# Edits to a minibinder against a HicB family antitoxin

The target was a type II toxin-antitoxin system HicB family antitoxin from Lactobacillaceae, possibly a single domain of it.

Target sequence: MSESKFTSYPAVFSQVGHPITVVFPDIPELTVSGENYAEAIVNATTSLKRYLEKNRNSNPSSKPSALKNVRDSFPKNLVQLVAVELNN

Starting binder sequence: DFSYFEKLKAFEEFIEELEEEYKDNKELKKLLKDLKEALRFLINQIEKMPEEIREELAENYFEVFQFFFEEKILEAIKNQ

Co-folded model of the target and the binder:
Amino acid sequence: MSESKFTSYPAVFSQVGHPITVVFPDIPELTVSGENYAEAIVNATTSLKRYLEKNRNSNPSSKPSALKNVRDSFPKNLVQLVAVELNN
Amino acid sequence: DFSYFEKLKAFEEFIEELEEEYKDNKELKKLLKDLKEALRFLINQIEKMPEEIREELAENYFEVFQFFFEEKILEAIKNQ
């Protein structure tokens, strides 16, 4: 009965500087960073997966915000989806 | 037109070529290695996803890495 599940959340990347900071508007306690955008998105992906796996017993996720709505709220930031596969 | 997933894989190959070309430039070598490793990680991550989701994510990742390449790697090449 095991089934892979794919889920995604929008993430907001810092505009400038070092490190690049990534925040998830729908998961305010999850903040990650990287030396550059490449490292930051990898770290965001692994941290999101780890967070969701640790919290699977706390009610499956609230519905993630729509990417468009987050981009509208952060028009000067890079806002992109971060997706993960969740193991059951 | 190539799919974004094919574009992402082609981009990784291009970065590997640049990594060899600039292997003697310490700054560029690190930037190119970081980008290559991120591309490999993300390609492997999405390769197993359904095609519709894979294309959406590949477009998303391609945009991020293209921005990173233009803002950091191209600038470093121009300034060497």

All structures here were modeled, and every effect on binding is a prediction drawn from them rather than a measurement.

## 1. A38M and V64L

Together, A38M and V64L were predicted to impair binding. Binder A38, in helix 2, had rested against the target's own A38, while binder V64, in helix 3, had packed on target L78 and Q80. The variant could not be placed reliably on the target. Both edits added bulk, so crowding was plausible at either site.

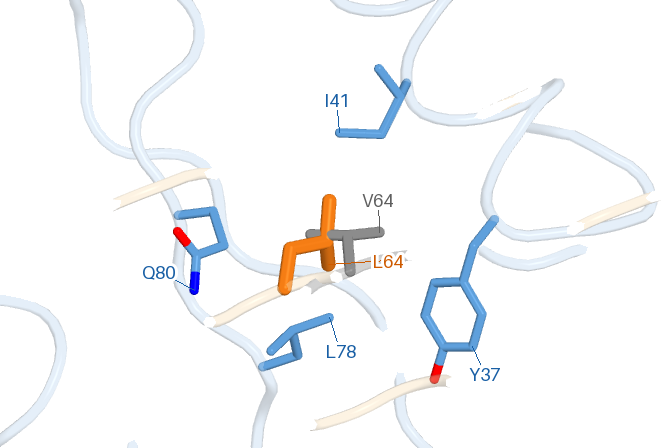
V64L near target Y37, I41, L78 and Q80, with the old side chain gray, the new one orange and target residues blue. In every panel, a dashed line is a polar contact in that particular model; the text counts only contacts that most of the models share.

## 2. F41S and P50V

The design carrying F41S and P50V scored below the running best. Binder F41, in helix 2, had covered target V42, T45 and T46, and the binder's loop residue P50 had touched target F6. No dependable pose emerged. Serine offers little nonpolar surface and valine lacks proline's backbone constraint, so either loss could have mattered.

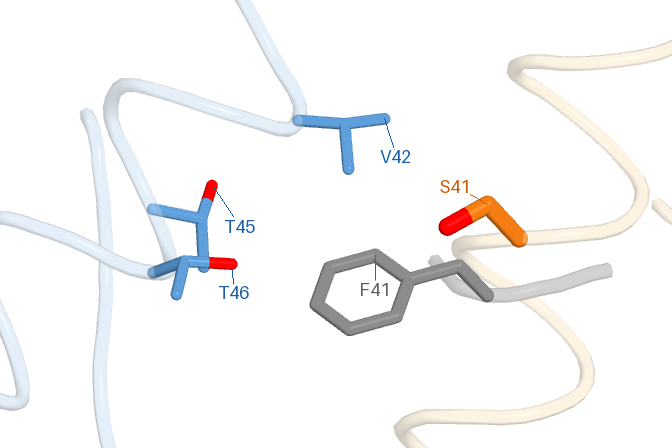
F41S beside target V42, T45 and T46.

## 3. F41M and M49I

The predicted effect of F41M with M49I was negative. The binding mode became uncertain, leaving no new contacts to compare with those of binder F41 on the target helix or binder M49, in the loop, on target F6. Both replacements were hydrophobic, which suggested that shape also mattered at one or both positions.

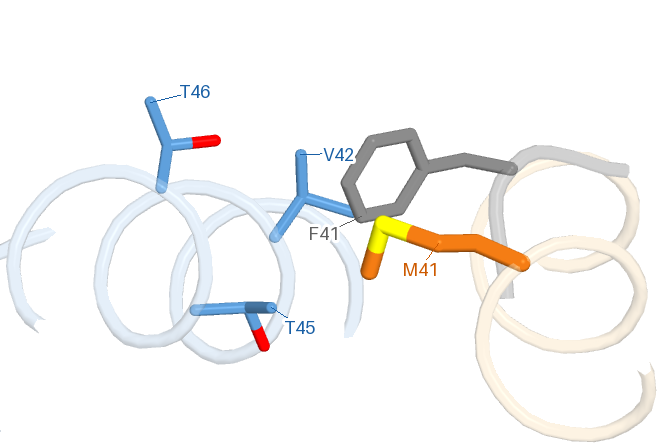
F41M with target V42, T45 and T46.

## 4. K72Y

K72Y left predicted binding essentially unchanged and was not kept. The binder's helix 3 lysine had made no consistent target contact, whereas the tyrosine packed on target V16 and Y37. An aromatic ring suits such neighbors, but the added contact brought no evident benefit.

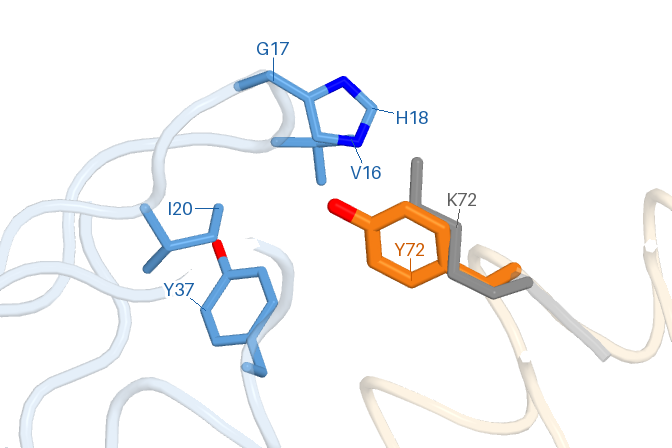
K72Y near target V16, G17, H18, I20 and Y37.

## 5. D34E and E56D

D34E combined with E56D was computed to be neutral, and neither was retained. In binder helix 2, E34 preserved both the aspartate's hydrogen bond to target N36 and its proximity to the like-charged target E35. In helix 3, D56 gave up a marginal contact with target L81.

Elsewhere, binder M49 reached target V84 and binder Y61 hydrogen-bonded to the backbone of target A83, while the salt bridge from binder K48 to target E85 disappeared. These changes may have offset one another.

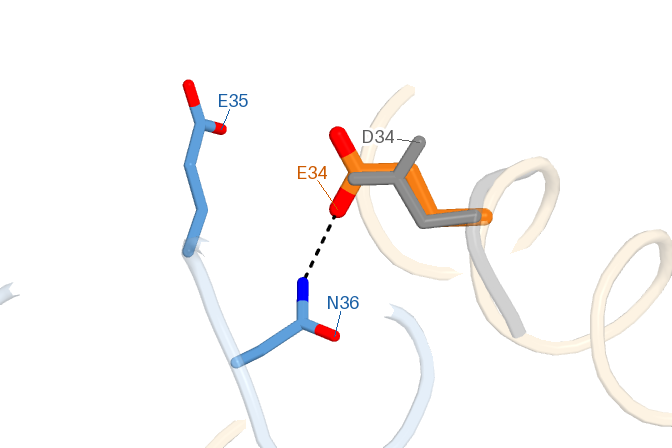
D34E alongside target E35 and N36.

## 6. A38V and E56D

Pairing A38V with E56D was expected to hurt binding greatly. No reliable complex was obtained. Binder E56 had only grazed target L81, and its replacement had been tolerated in design 5, so suspicion fell on A38V. A branched side chain may not have fitted where the binder's alanine met target A38, although this edit was not tested alone.

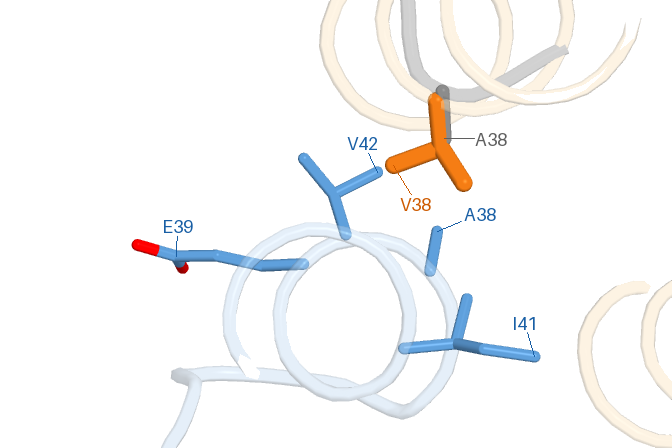
A38V, superposed on the earlier design's pose, with target A38, E39, I41 and V42.

## 7. D34M and F41W

D34M and F41W were jointly computed to be unfavorable. The model settled on no trustworthy pose. Methionine removed a negative charge near target E35 but could not reproduce the aspartate's hydrogen bond to target N36. Tryptophan brought a larger ring to the site on target V42, T45 and T46. The two contributions could not be separated.

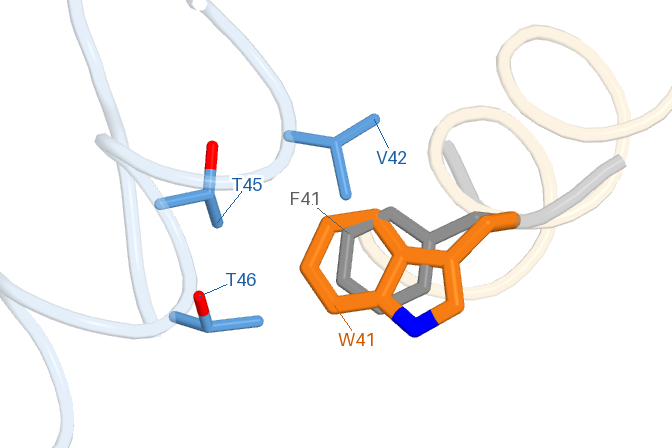
F41W beside target V42, T45 and T46.

## 8. V64G

V64G was predicted to improve binding by a large margin and became the running best. Where the binder's valine had packed on target L78 and Q80, glycine made only glancing contact, and the pose shifted. Binder D34 exchanged its earlier hydrogen bond to target N36 for one to the backbone of target Y37, and packed against both residues. The contact of binder F41 with target T46 and the salt bridge from binder K48 to target E85 were lost.

Glycine usually costs helix stability, but removing the side chain may have let the binder settle into a better fit. This reading was also consistent with design 1, which included a larger leucine here.

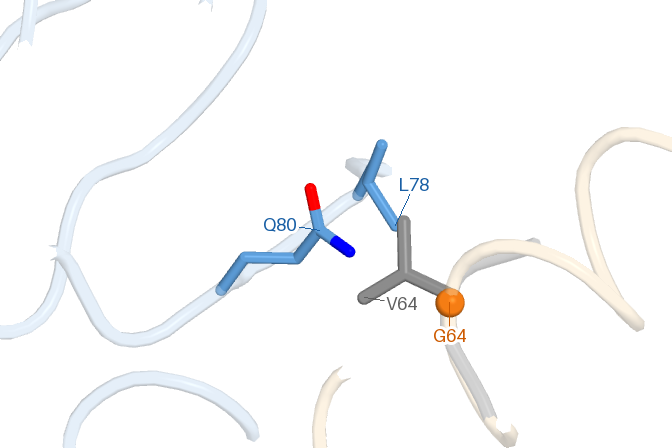
V64G with target L78 and Q80, the earlier binder superposed on the variant's pose.

## 9. I53E and F68K

With I53E and F68K, the design scored level with the running best, which stayed in place. Both edits put charges into binder helix 3. E53 only brushed target F6, on which isoleucine had packed, and K68 kept the phenylalanine's contact with target Y37 but not with V16. Binder Y61 gained target Q80, while binder M49 lost target A83. Neither original hydrophobic side chain appeared essential.

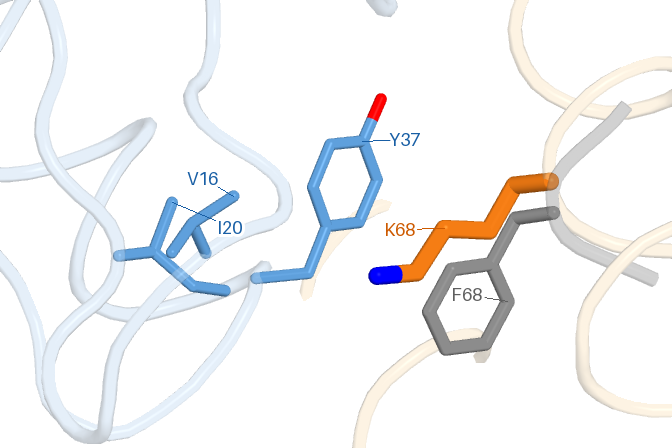
F68K near target V16, I20 and Y37.

## 10. M49F

M49F made no appreciable difference to predicted binding and was set aside. The binder's new loop phenylalanine packed on target F6 and A83, as methionine had, so the ring appeared to serve the same purpose. Binder Y61 gained packing on target Q80 but lost its hydrogen bond to the backbone of target L81.

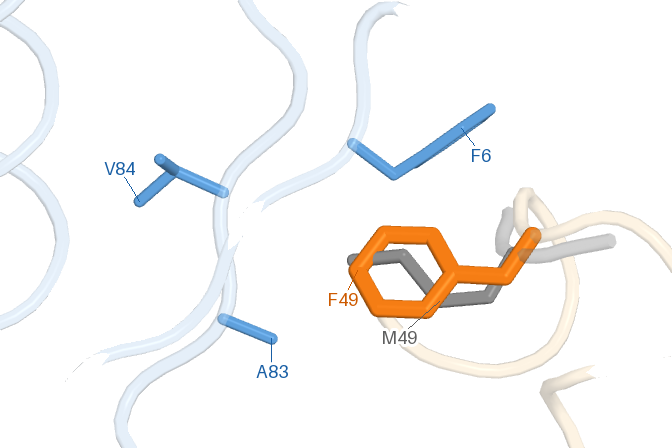
M49F with target F6, A83 and V84.

## 11. F41T and E56D

F41T together with E56D was expected to hurt binding. In the shifted pose, binder F41 had lain across target I41, V42 and T45, whereas threonine scarcely reached target A38, I41 and V42. Packing of binder D34 on target Y37 and of binder M49 on target A83 also disappeared. Position 56 made no lasting target contact in either form, so loss of the ring was the likelier cause.

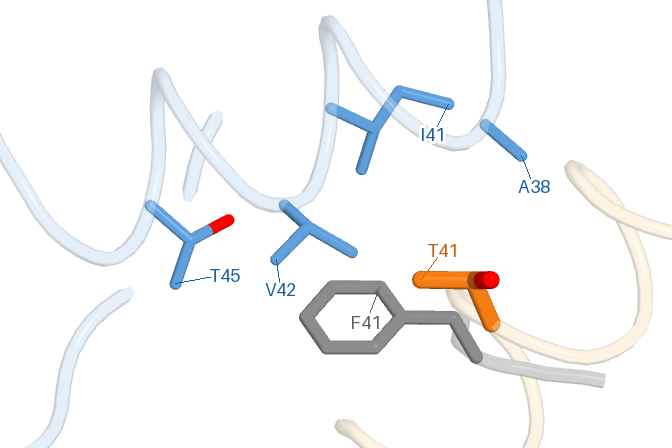
F41T facing target A38, I41, V42 and T45.

## 12. E37D

The predicted effect of E37D was negligible, and the running best was unchanged. Glutamate and aspartate at this position in binder helix 2 both merely skimmed target A38. Shortening the side chain preserved its charge and removed no substantial contact.

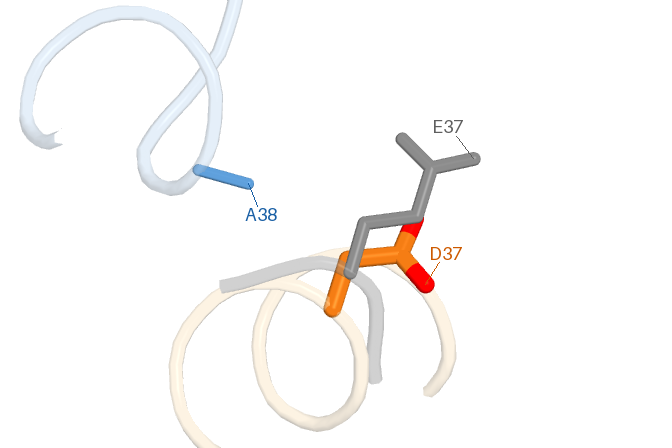
E37D next to target A38.

## 13. L57F and F68K

The combination of L57F and F68K scored above the running best and replaced it. In binder helix 3, F57 retained leucine's packing on target L81 and A83 and extended to target S8. K68 left the phenylalanine's site on target V16 and Y37, packing instead on target N77 and L78 and hydrogen-bonding to the backbone of target P75 and N77. Binder F69 gained contact with target Y37, while binder M49 lost target A83.

The larger ring may have covered the target's strands more fully, and lysine's amino group suits backbone carbonyls. F68K had brought no net gain alongside I53E in design 9, however, and neither edit was isolated.

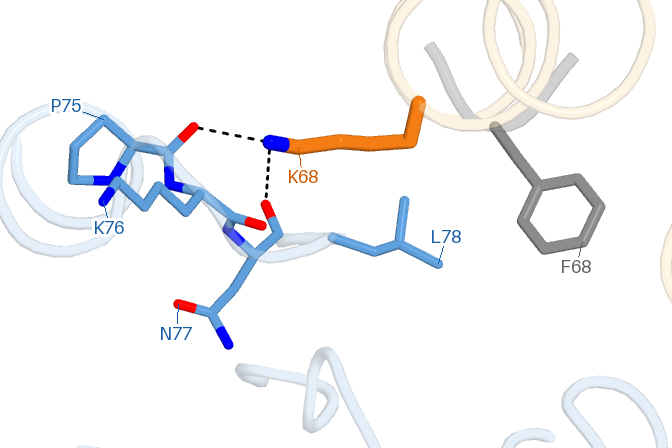
F68K with target P75, K76, N77 and L78, the earlier binder superposed on the variant's pose.

## 14. E19Q and E37D

E19Q with E37D was computed to be favorable, and both were carried forward. Binder position 19, in helix 1, had no persistent target contact before or after, and D37 still only skimmed target A38. The one addition was packing of binder N60 on target Q80. Since E37D alone had been neutral, the gain may have come from removing the charge at position 19 or from the combination. The contacts offered no clear explanation.

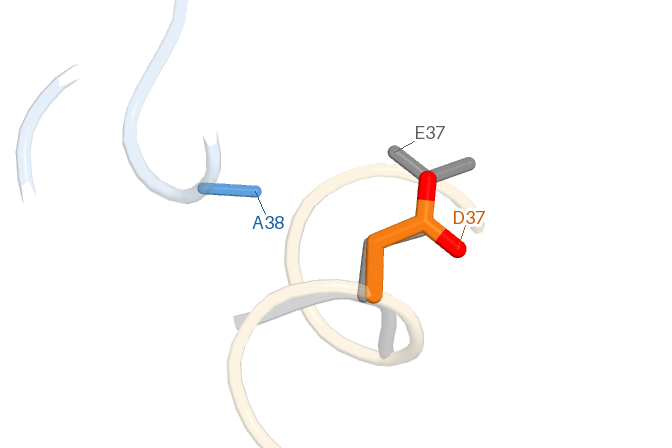
E37D and the nearby target A38.

## 15. A38F and I53E

A strongly negative effect was predicted for A38F with I53E. The complex could no longer be modeled with confidence. Binder A38 had nestled against target Y37 and A38, whereas binder I53 had hardly touched target F6, and its replacement had been tolerated in design 9. The ring was therefore the more probable cause, consistent with the other designs that enlarged position 38.

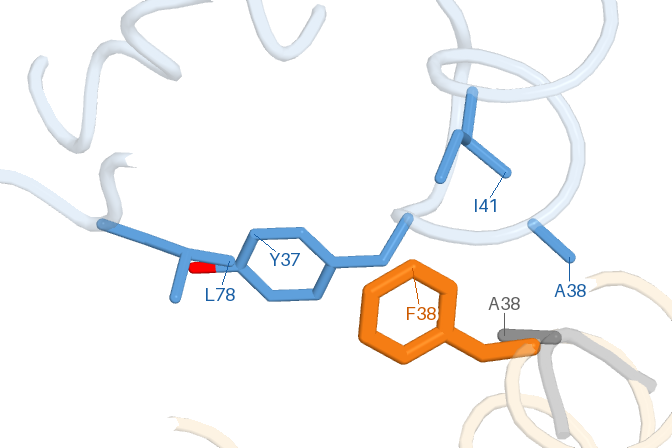
A38F among target Y37, A38, I41 and L78.

## 16. F41V

F41V alone was predicted to impair binding and was discarded. Valine kept contact with target I41 and V42 and added target A38, but no longer packed on target T45. Binder D34 lost its packing on target N36 and Y37 and its hydrogen bond to the Y37 backbone.

New hydrogen bonds joined binder Q45 to target T45, the binder N60 backbone to target R71, and binder K68 to target Y37, but apparently did not compensate. Phenylalanine's broad, flat ring may have helped seat helix 2 as a whole.

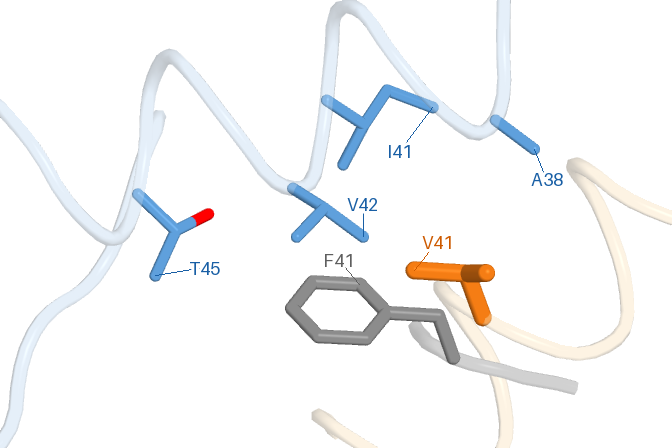
F41V against target A38, I41, V42 and T45.

## Final design and target preferences

The overall best was design 14, carrying E19Q, E37D, L57F, V64G and F68K. It scored far above the starting binder, and its interface was predicted with confidence.

Final binder sequence: DFSYFEKLKAFEEFIEELQEEYKDNKELKKLLKDLKDALRFLINQIEKMPEEIREEFAENYFEGFQFKFEEKILEAIKNQ

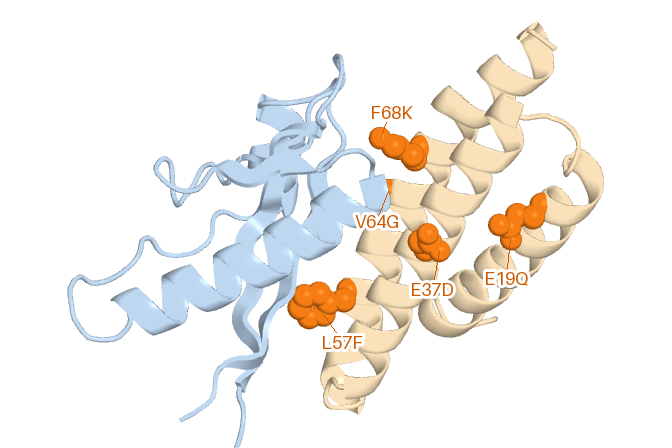
The final complex, with the target pale blue, the binder pale orange and side chains that differ from the start as orange spheres.

Against the target helix, the predictions favored a small alanine at binder position 38, facing target Y37 and A38, and phenylalanine at 41, spanning target I41, V42 and T45. Binder D34 hydrogen-bonded to the backbone of target Y37 and A38. Binder L35 and F65 added hydrophobic packing on target Y37, and binder L42 on target I41.

Along the target's strands, the clearest computed preference was for glycine at binder position 64, opposite target L78 and Q80. Phenylalanine at 57, covering target S8, L81 and A83, was favored together with lysine at 68, which in the final model packed on target Y37 and L78. Binder N60 and Y61 hydrogen-bonded to the backbone of target L81, and binder E63 formed a salt bridge with target R71. At binder position 49, either methionine or phenylalanine could cover target F6.

The predictions argued against replacing binder F41, restoring bulk at 64 or enlarging A38, although the last was only tested alongside other edits. They favored a close fit of the two binder helices over additional contacts for their own sake.